The target is a DUF3572 domain-containing protein from Rhodospirillales.

Target sequence: MDPFKTYEPKPRPVAMKMTPGDAETIALQVVAWIIGDDTMRDRFISITGCGADDLRNRIDQPAFLGSVLDFLLADESSVLAFADHVGLPPDVAMMARAKLPGWSAPN

Starting design, a nanobody (VHH) numbered sequentially from its first residue: QVQLVESGGGPVEAGGSLRLSCAASGRTSSIVLMAWFRQAPGKEREFLSVLIGDDFPLSIADSVKGRFTMSRDPAKITVYLQMNGLKPEDTAVYYCAALRLADRVRLSSPESYNDWGQGTQVTVSS

Every structure and binding effect described here is computed rather than measured, and would need experiments to confirm it.

The first candidate carries p.Leu101Tyr + p.Asp103Asn in CDR3, and its predicted binding is improved, so it becomes the working design. Leu101 sits at the edge of the interface, only just reaching the target's Asp22 and Thr25; Tyr101 keeps a marginal contact with Thr25 alone. Residue 103 grazes the target's Gly21 both before and after. The whole pose shifts, and these slight contacts don't account for the gain. Removing a negative charge close to the target's acidic Asp22 may help, but the pair is not separated.

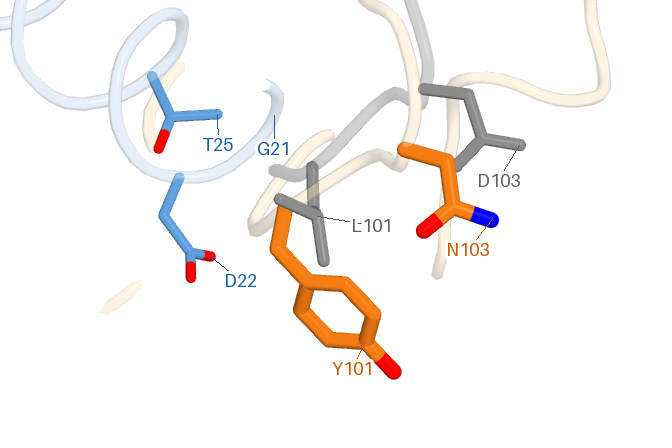
Close-up of p.Leu101Tyr + p.Asp103Asn, with the old side chains gray, the new ones orange and the target's Gly21, Asp22 and Thr25 blue. The close-ups each come from a single predicted structure, whose polar contacts are dashed; some don't hold up in repeat predictions, and the text doesn't count them.

p.Val105Leu, also in CDR3, is predicted to improve binding and is carried forward. Val105 packs against the target's Leu28 while its backbone hydrogen-bonds to Glu24. Leu105 keeps both contacts and adds Asp60. Nearby, the binder's Ala102 now packs on Glu24 and makes a backbone hydrogen bond to Thr25, and the backbone of Arg104 bonds to Glu24; Val32 gives up its contact with Gln29. The likely reason is size: the larger hydrophobic side chain fills more of the space beside Leu28.

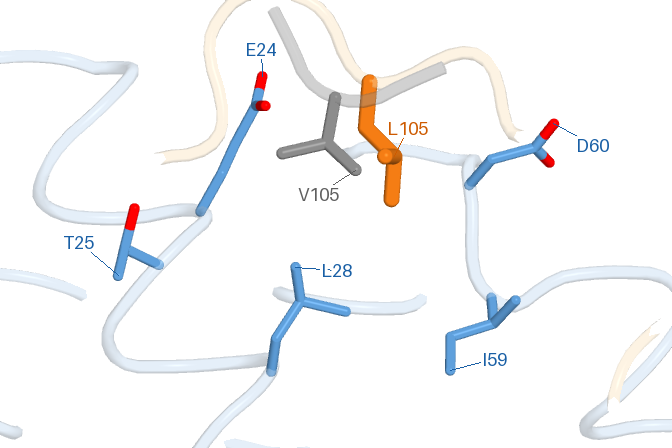
p.Val105Leu beside the target's Glu24, Thr25, Leu28, Ile59 and Asp60.

The next candidate combines p.Val32Asn + p.Ala102Gly, and by the model it is far less likely to bind; the working design stays as it is. In that design, Val32 of CDR1 packs on the target's Leu28, and Ala102 packs on Glu24 with a backbone hydrogen bond to Thr25. For the double mutant the model settles on no reliable binding arrangement, so there are no new contacts to compare. Polar Asn is probably a poor partner for Leu28, though the Gly may contribute as much.

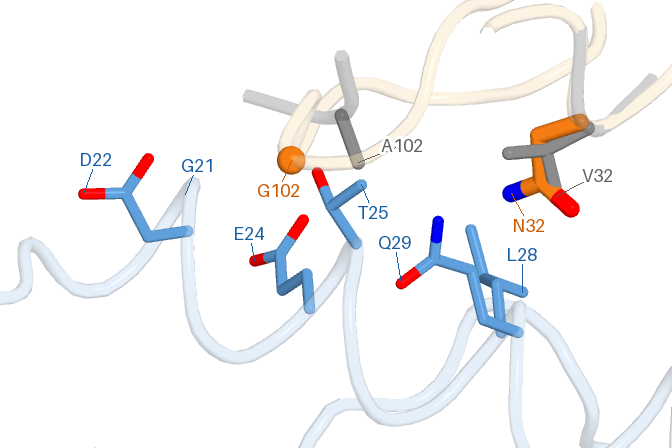
p.Val32Asn + p.Ala102Gly laid onto the earlier design's pose, near the target's Gly21, Asp22, Glu24, Thr25, Leu28 and Gln29.

p.Ala102Phe + p.Leu105Ile is predicted to impair binding severely and is dropped. Phe102 keeps Ala102's contacts with the target's Glu24 and Thr25 and spreads onto Leu28, Asp60 and Leu65. Ile105, however, has no lasting contact, where Leu105 held Glu24, Leu28 and Asp60. In CDR2, Ile52 trades the target's Val31 and Ala32 for Ile59, while Val32 gains Gln29 and Leu58 gains Arg56. The bulky Phe may be taking the space that residue 105 needs, but the two mutations arrive together.

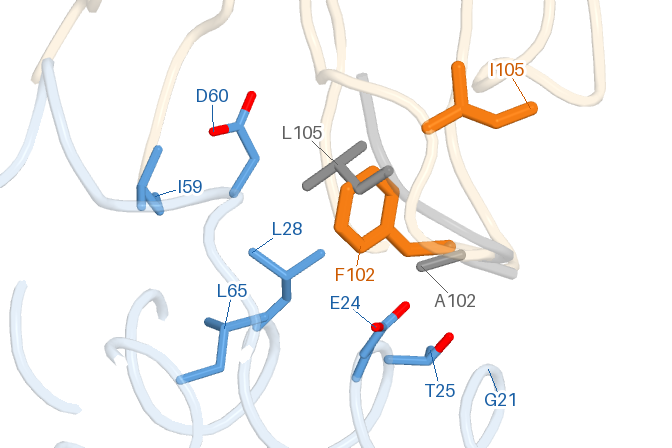
p.Ala102Phe + p.Leu105Ile, with the target's Gly21, Glu24, Thr25, Leu28, Ile59, Asp60 and Leu65.

With p.Leu58Met in CDR2, predicted binding is reduced, and the mutation is not kept. Leu58 packs on the target's Ile59; Met58 holds that contact and adds Leu55. On contacts alone this should be no loss, so they leave the result unexplained.

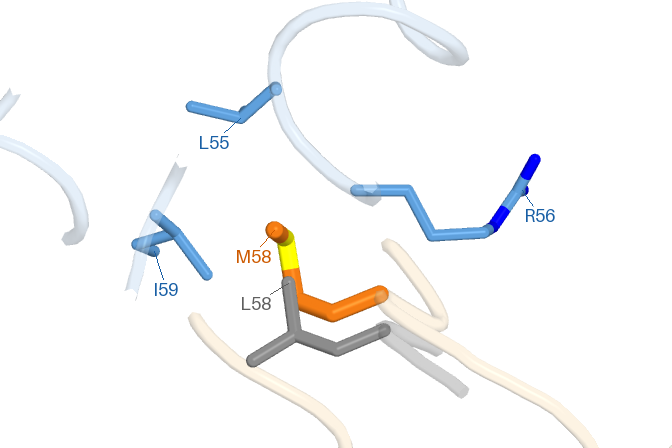
p.Leu58Met near the target's Leu55, Arg56 and Ile59.

The pair p.Leu99Phe + p.Tyr101Gln is strongly deleterious by prediction, and the working design stands. Leu99 just reaches the target's Leu28, whereas Phe99 packs on Thr25. Residue 101 stays at the margin of Thr25 as either Tyr or Gln. The larger change is next door: Ala102 loses both Glu24 and its backbone bond to Thr25, and Arg104 loses its backbone bond to Glu24. A larger ring at position 99 may disturb this stretch of CDR3, though the effect can't be assigned to either mutation.

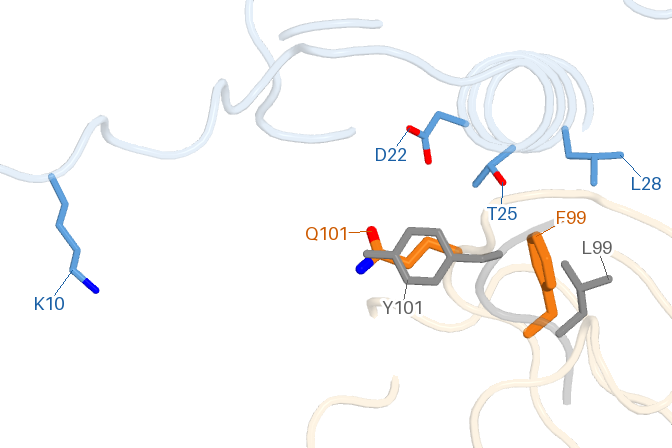
p.Leu99Phe + p.Tyr101Gln, drawn with the target's Lys10, Asp22, Thr25 and Leu28.

p.Pro57Tyr + p.Leu58Glu in CDR2 makes a candidate far less likely to bind, by the model, and it is set aside. Pro57 makes a backbone hydrogen bond to the target's Arg56; Tyr57 makes no steady contact. Glu58 leaves Ile59 and only grazes Arg56, despite the opposite charges. Ile52 swaps Val31 and Ala32 for Ile59, and Phe56 loses Leu55, while Tyr101 gains a hydrogen bond to Thr19 and packs on Gly21. A charged side chain is probably a poor replacement for Leu next to Ile59.

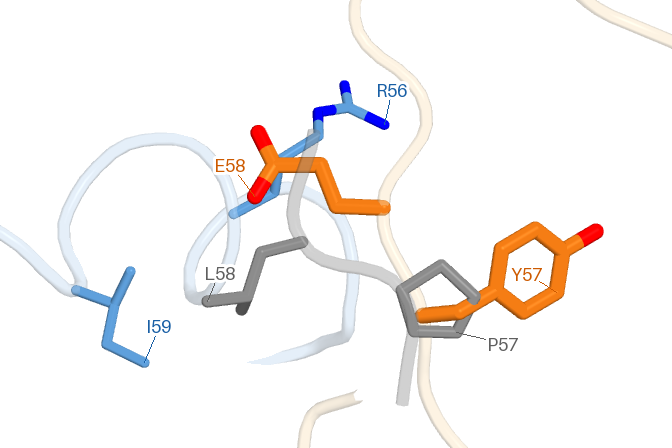
p.Pro57Tyr + p.Leu58Glu beside the target's Arg56 and Ile59.

p.Phe56Tyr + p.Ala102Leu fares no better than that pair: a large predicted loss, with nothing carried forward. Phe56 of CDR2 packs on the target's Ile35, Ala52, Leu55 and Arg56, and Tyr56 retains only Ile35 and Leu55. Leu102 keeps Glu24 and Thr25 and adds Leu28 and Asp60, while Leu105 loses its backbone bond to Glu24. Leu33 gains Leu28 and Tyr101 gains Asp22. Crowding between the larger residue 102 and Leu105 is one plausible cause, but the change at 56 could matter too.

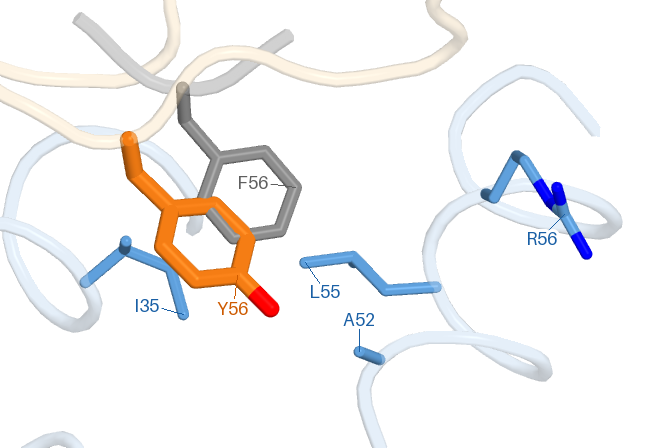
p.Phe56Tyr, from the candidate that also carries p.Ala102Leu, against the target's Ile35, Ala52, Leu55 and Arg56.

Binding is predicted to be much weaker with p.Phe56Glu + p.Leu107Tyr, and the working design is unchanged. Glu56 keeps only the target's Arg56 out of Phe56's four partners. In CDR3, Leu107 packs on Ile59, but Tyr107 has no lasting contact. The pose shifts: the binder's Asp54 forms a salt bridge with Arg56 and packs on Ile35, Ile52 gains Ile59, and Leu105 loses Asp60. The new charge pairing evidently does not make up for the rest, perhaps because Glu cannot replace Phe against a hydrophobic surface.

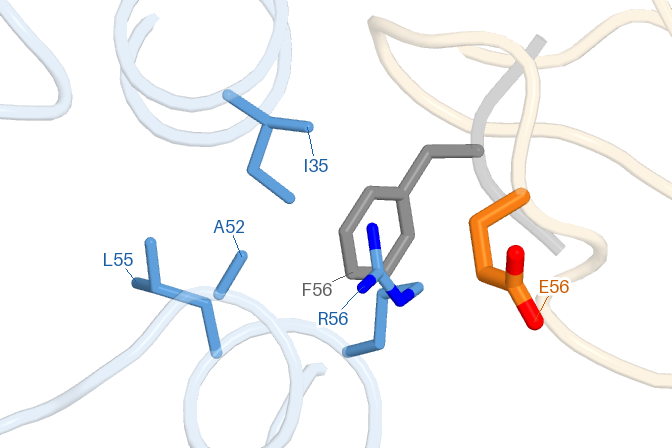
p.Phe56Glu, from the candidate that also carries p.Leu107Tyr, near the target's Ile35, Ala52, Leu55 and Arg56.

p.Ile52Leu + p.Leu58Tyr is predicted to be highly deleterious, so neither mutation is retained. Ile52 packs on the target's Val31 and Ala32; Leu52 turns to Leu55 and Ile59 instead. Tyr58 gives up Ile59 for a backbone hydrogen bond to Arg56, and Ala102 now packs on Thr25. The bulk of Tyr may push this part of CDR2 out of place, although the pairing leaves that open.

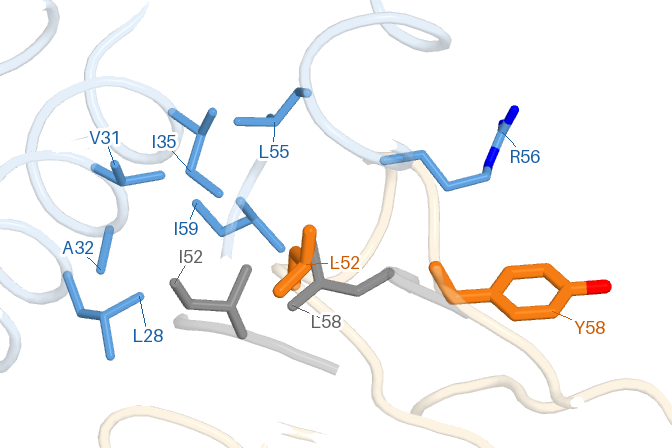
p.Ile52Leu + p.Leu58Tyr, with the target's Leu28, Val31, Ala32, Ile35, Leu55, Arg56 and Ile59.

On its own, p.Arg100Gly in CDR3 sharply reduces predicted binding, and it is rejected. Arg100 makes only a marginal contact with the target's Thr25, and the Gly100 candidate gives no dependable pose. Such a slight contact doesn't explain so large a loss. Glycine's extra backbone freedom may make the loop harder to hold in shape.

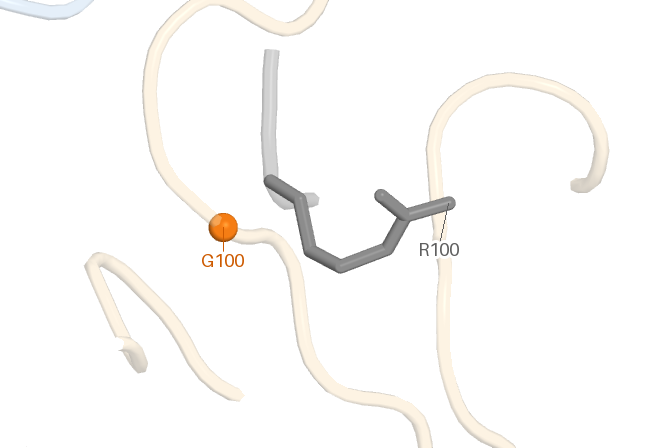
p.Arg100Gly, with no target residue close enough to be drawn.

For p.Arg27Asn in CDR1, predicted binding is essentially unchanged, and the working design keeps Arg27. Neither Arg27 nor Asn27 makes a steady contact with the target, which fits a neutral result.

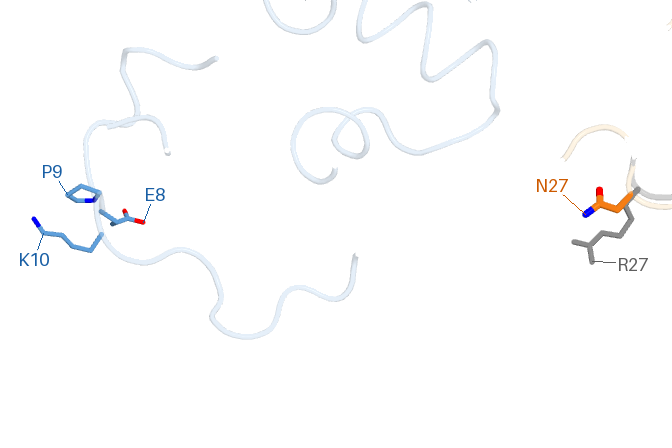
p.Arg27Asn, with the target's Glu8, Pro9 and Lys10 nearby.

p.Arg27Leu + p.Leu105Ser is much less likely to bind, by the model, and goes no further. Residue 27 is still without steady contact as Leu. Ser105 only brushes the target's Asp60, losing Leu28 and the backbone bond to Glu24. Contacts gained elsewhere (Val32 with Gln29, Ile52 with Ile59, Leu58 with Arg56) do not offset this. Ser is probably too small and polar to replace Leu against Leu28, though Leu27 is not tested separately.

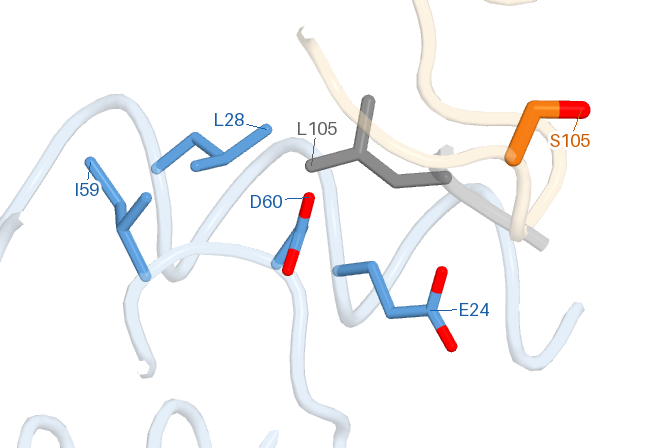
p.Leu105Ser, from the candidate that also carries p.Arg27Leu, near the target's Glu24, Leu28, Ile59 and Asp60.

p.Leu58Phe, tested alone, is predicted to impair binding by a wide margin and is discarded. Phe58 packs on the target's Leu55 and Arg56 but loses Ile59. Ile52 also loses Val31, while Val32 gains Gln29. The ring is probably too large for the place Leu58 occupies.

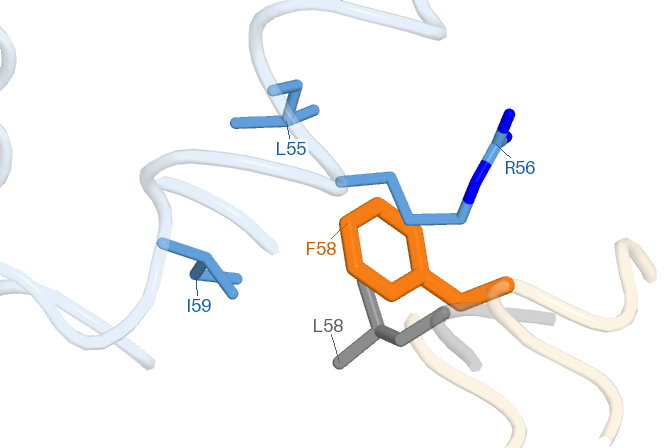
p.Leu58Phe against the target's Leu55, Arg56 and Ile59.

p.Ile52Met in CDR2 is predicted to be beneficial, and it joins the working design. Met52 keeps Ile52's packing on the target's Val31 and Ala32 and extends it to Ile35 and Ile59. A longer, flexible hydrophobic side chain probably reaches more of this greasy surface.

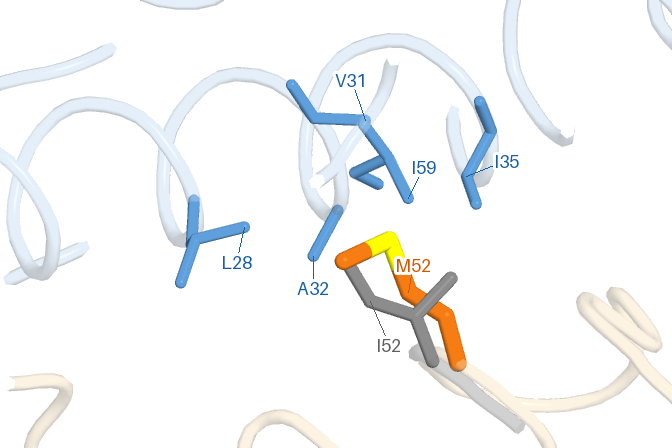
p.Ile52Met among the target's Leu28, Val31, Ala32, Ile35 and Ile59.

The candidate with p.Leu58Gln + p.Leu107Thr suffers a large predicted loss, and the working design holds. Leu58 and Leu107 both pack on the target's Ile59, and with both replaced the model finds no trustworthy pose. Two more polar side chains are likely a poor match for Ile59, but their shares of the loss can't be told apart.

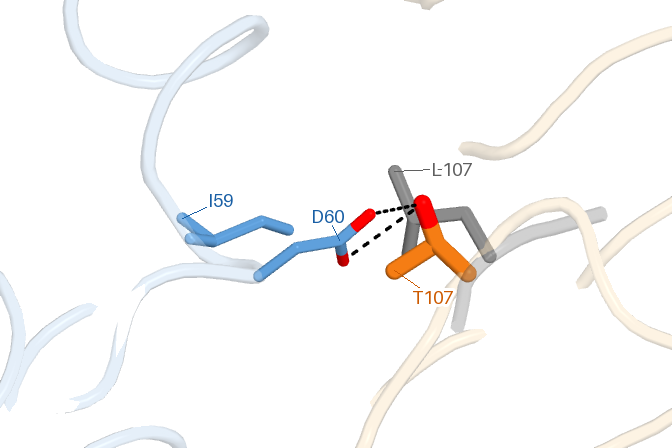
p.Leu107Thr, from the candidate that also carries p.Leu58Gln, beside the target's Ile59 and Asp60.

p.Ser30Thr + p.Ala102Phe is also predicted to be far worse than the working design, and is not adopted. Ser30 of CDR1 has no steady contact to lose, whereas Ala102 packs on the target's Glu24 and bonds through its backbone to Thr25. No credible pose emerges for the pair. The bulk of Phe102 is the likelier problem, though this candidate does not isolate it.

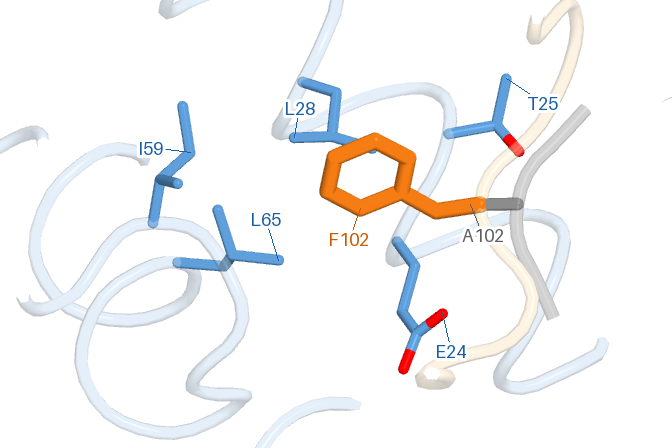
p.Ala102Phe, from the candidate that also carries p.Ser30Thr, laid onto the earlier design's pose near the target's Glu24, Thr25, Leu28, Ile59 and Leu65.

p.Phe56Leu leaves predicted binding reduced, and Phe56 stays. Leu56 still packs on the target's Ile35 and Leu55 but no longer on Ala52 or Arg56. The smaller side chain, without an aromatic ring, probably covers too little of this surface.

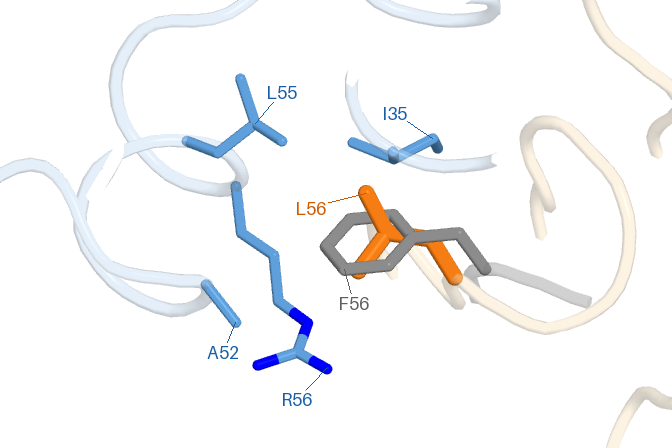
p.Phe56Leu near the target's Ile35, Ala52, Leu55 and Arg56.

p.Val32Ile + p.Pro57Leu is predicted to improve binding, and both mutations enter the working design. Ile32 keeps Val32's packing on the target's Leu28 and adds Gln29. Leu57 makes the same backbone hydrogen bond to Arg56 as Pro57. The slightly larger Ile may account for some of the gain, but the two are not tested apart.

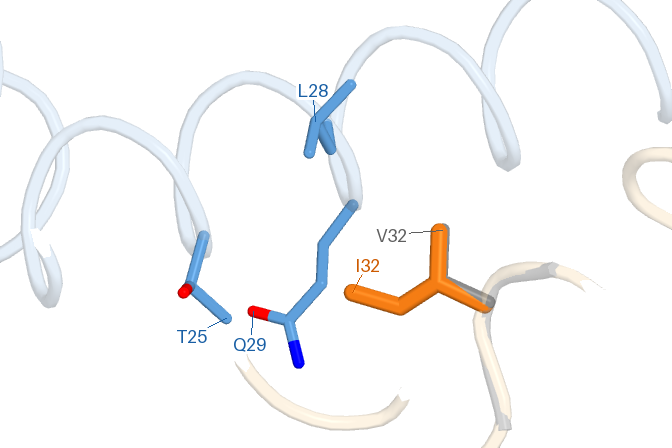
p.Val32Ile, from the candidate that also carries p.Pro57Leu, with the target's Thr25, Leu28 and Gln29.

This last working design is the best overall, and the model rates it far more likely to bind than the start. It differs by p.Val32Ile, p.Ile52Met, p.Pro57Leu, p.Leu101Tyr, p.Asp103Asn and p.Val105Leu.

Best design: QVQLVESGGGPVEAGGSLRLSCAASGRTSSIILMAWFRQAPGKEREFLSVLMGDDFLLSIADSVKGRFTMSRDPAKITVYLQMNGLKPEDTAVYYCAALRYANRLRLSSPESYNDWGQGTQVTVSS

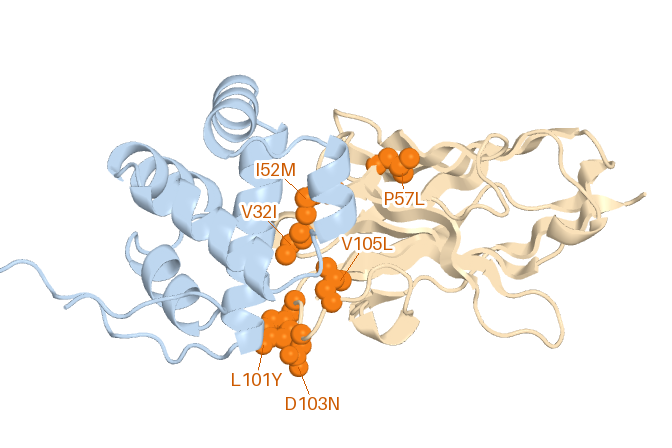
The whole complex, target pale blue and binder pale orange, with the side chains that differ from the start as orange spheres.

What the predictions favor is a hydrophobic core with a few polar contacts at its edge. Residue 52 does best as a long, flexible Met against the target's Val31, Ala32 and Ile35. Residue 56 should stay Phe, which covers Ile35, Ala52, Leu55 and Arg56: Leu alone is worse, and Tyr and Glu fail in pairs. Residue 58 should stay Leu, since even Met costs something and Phe costs a great deal. At 105, Leu beats Val, and its packing on Leu28 is worth protecting; Ile and Ser appear only in failed pairs. Ile at 32 and Leu at 57 are favored together, not individually proven.

Ala102 is best left small, as every candidate that changes it does far worse, though always with a second mutation. Leu107, against Ile59, deserves the same caution. Tyr101 hydrogen-bonds in the best design to the target's Thr19 and to the backbone of Asp22, so it is worth keeping. Arg100 should also stay, even though its contacts do not show why. Arg27 appears free to vary, at least to Asn. Above all, the predictions advise against placing polar or charged side chains on the greasy surface, or bulky ones where Ala102 and Leu58 sit.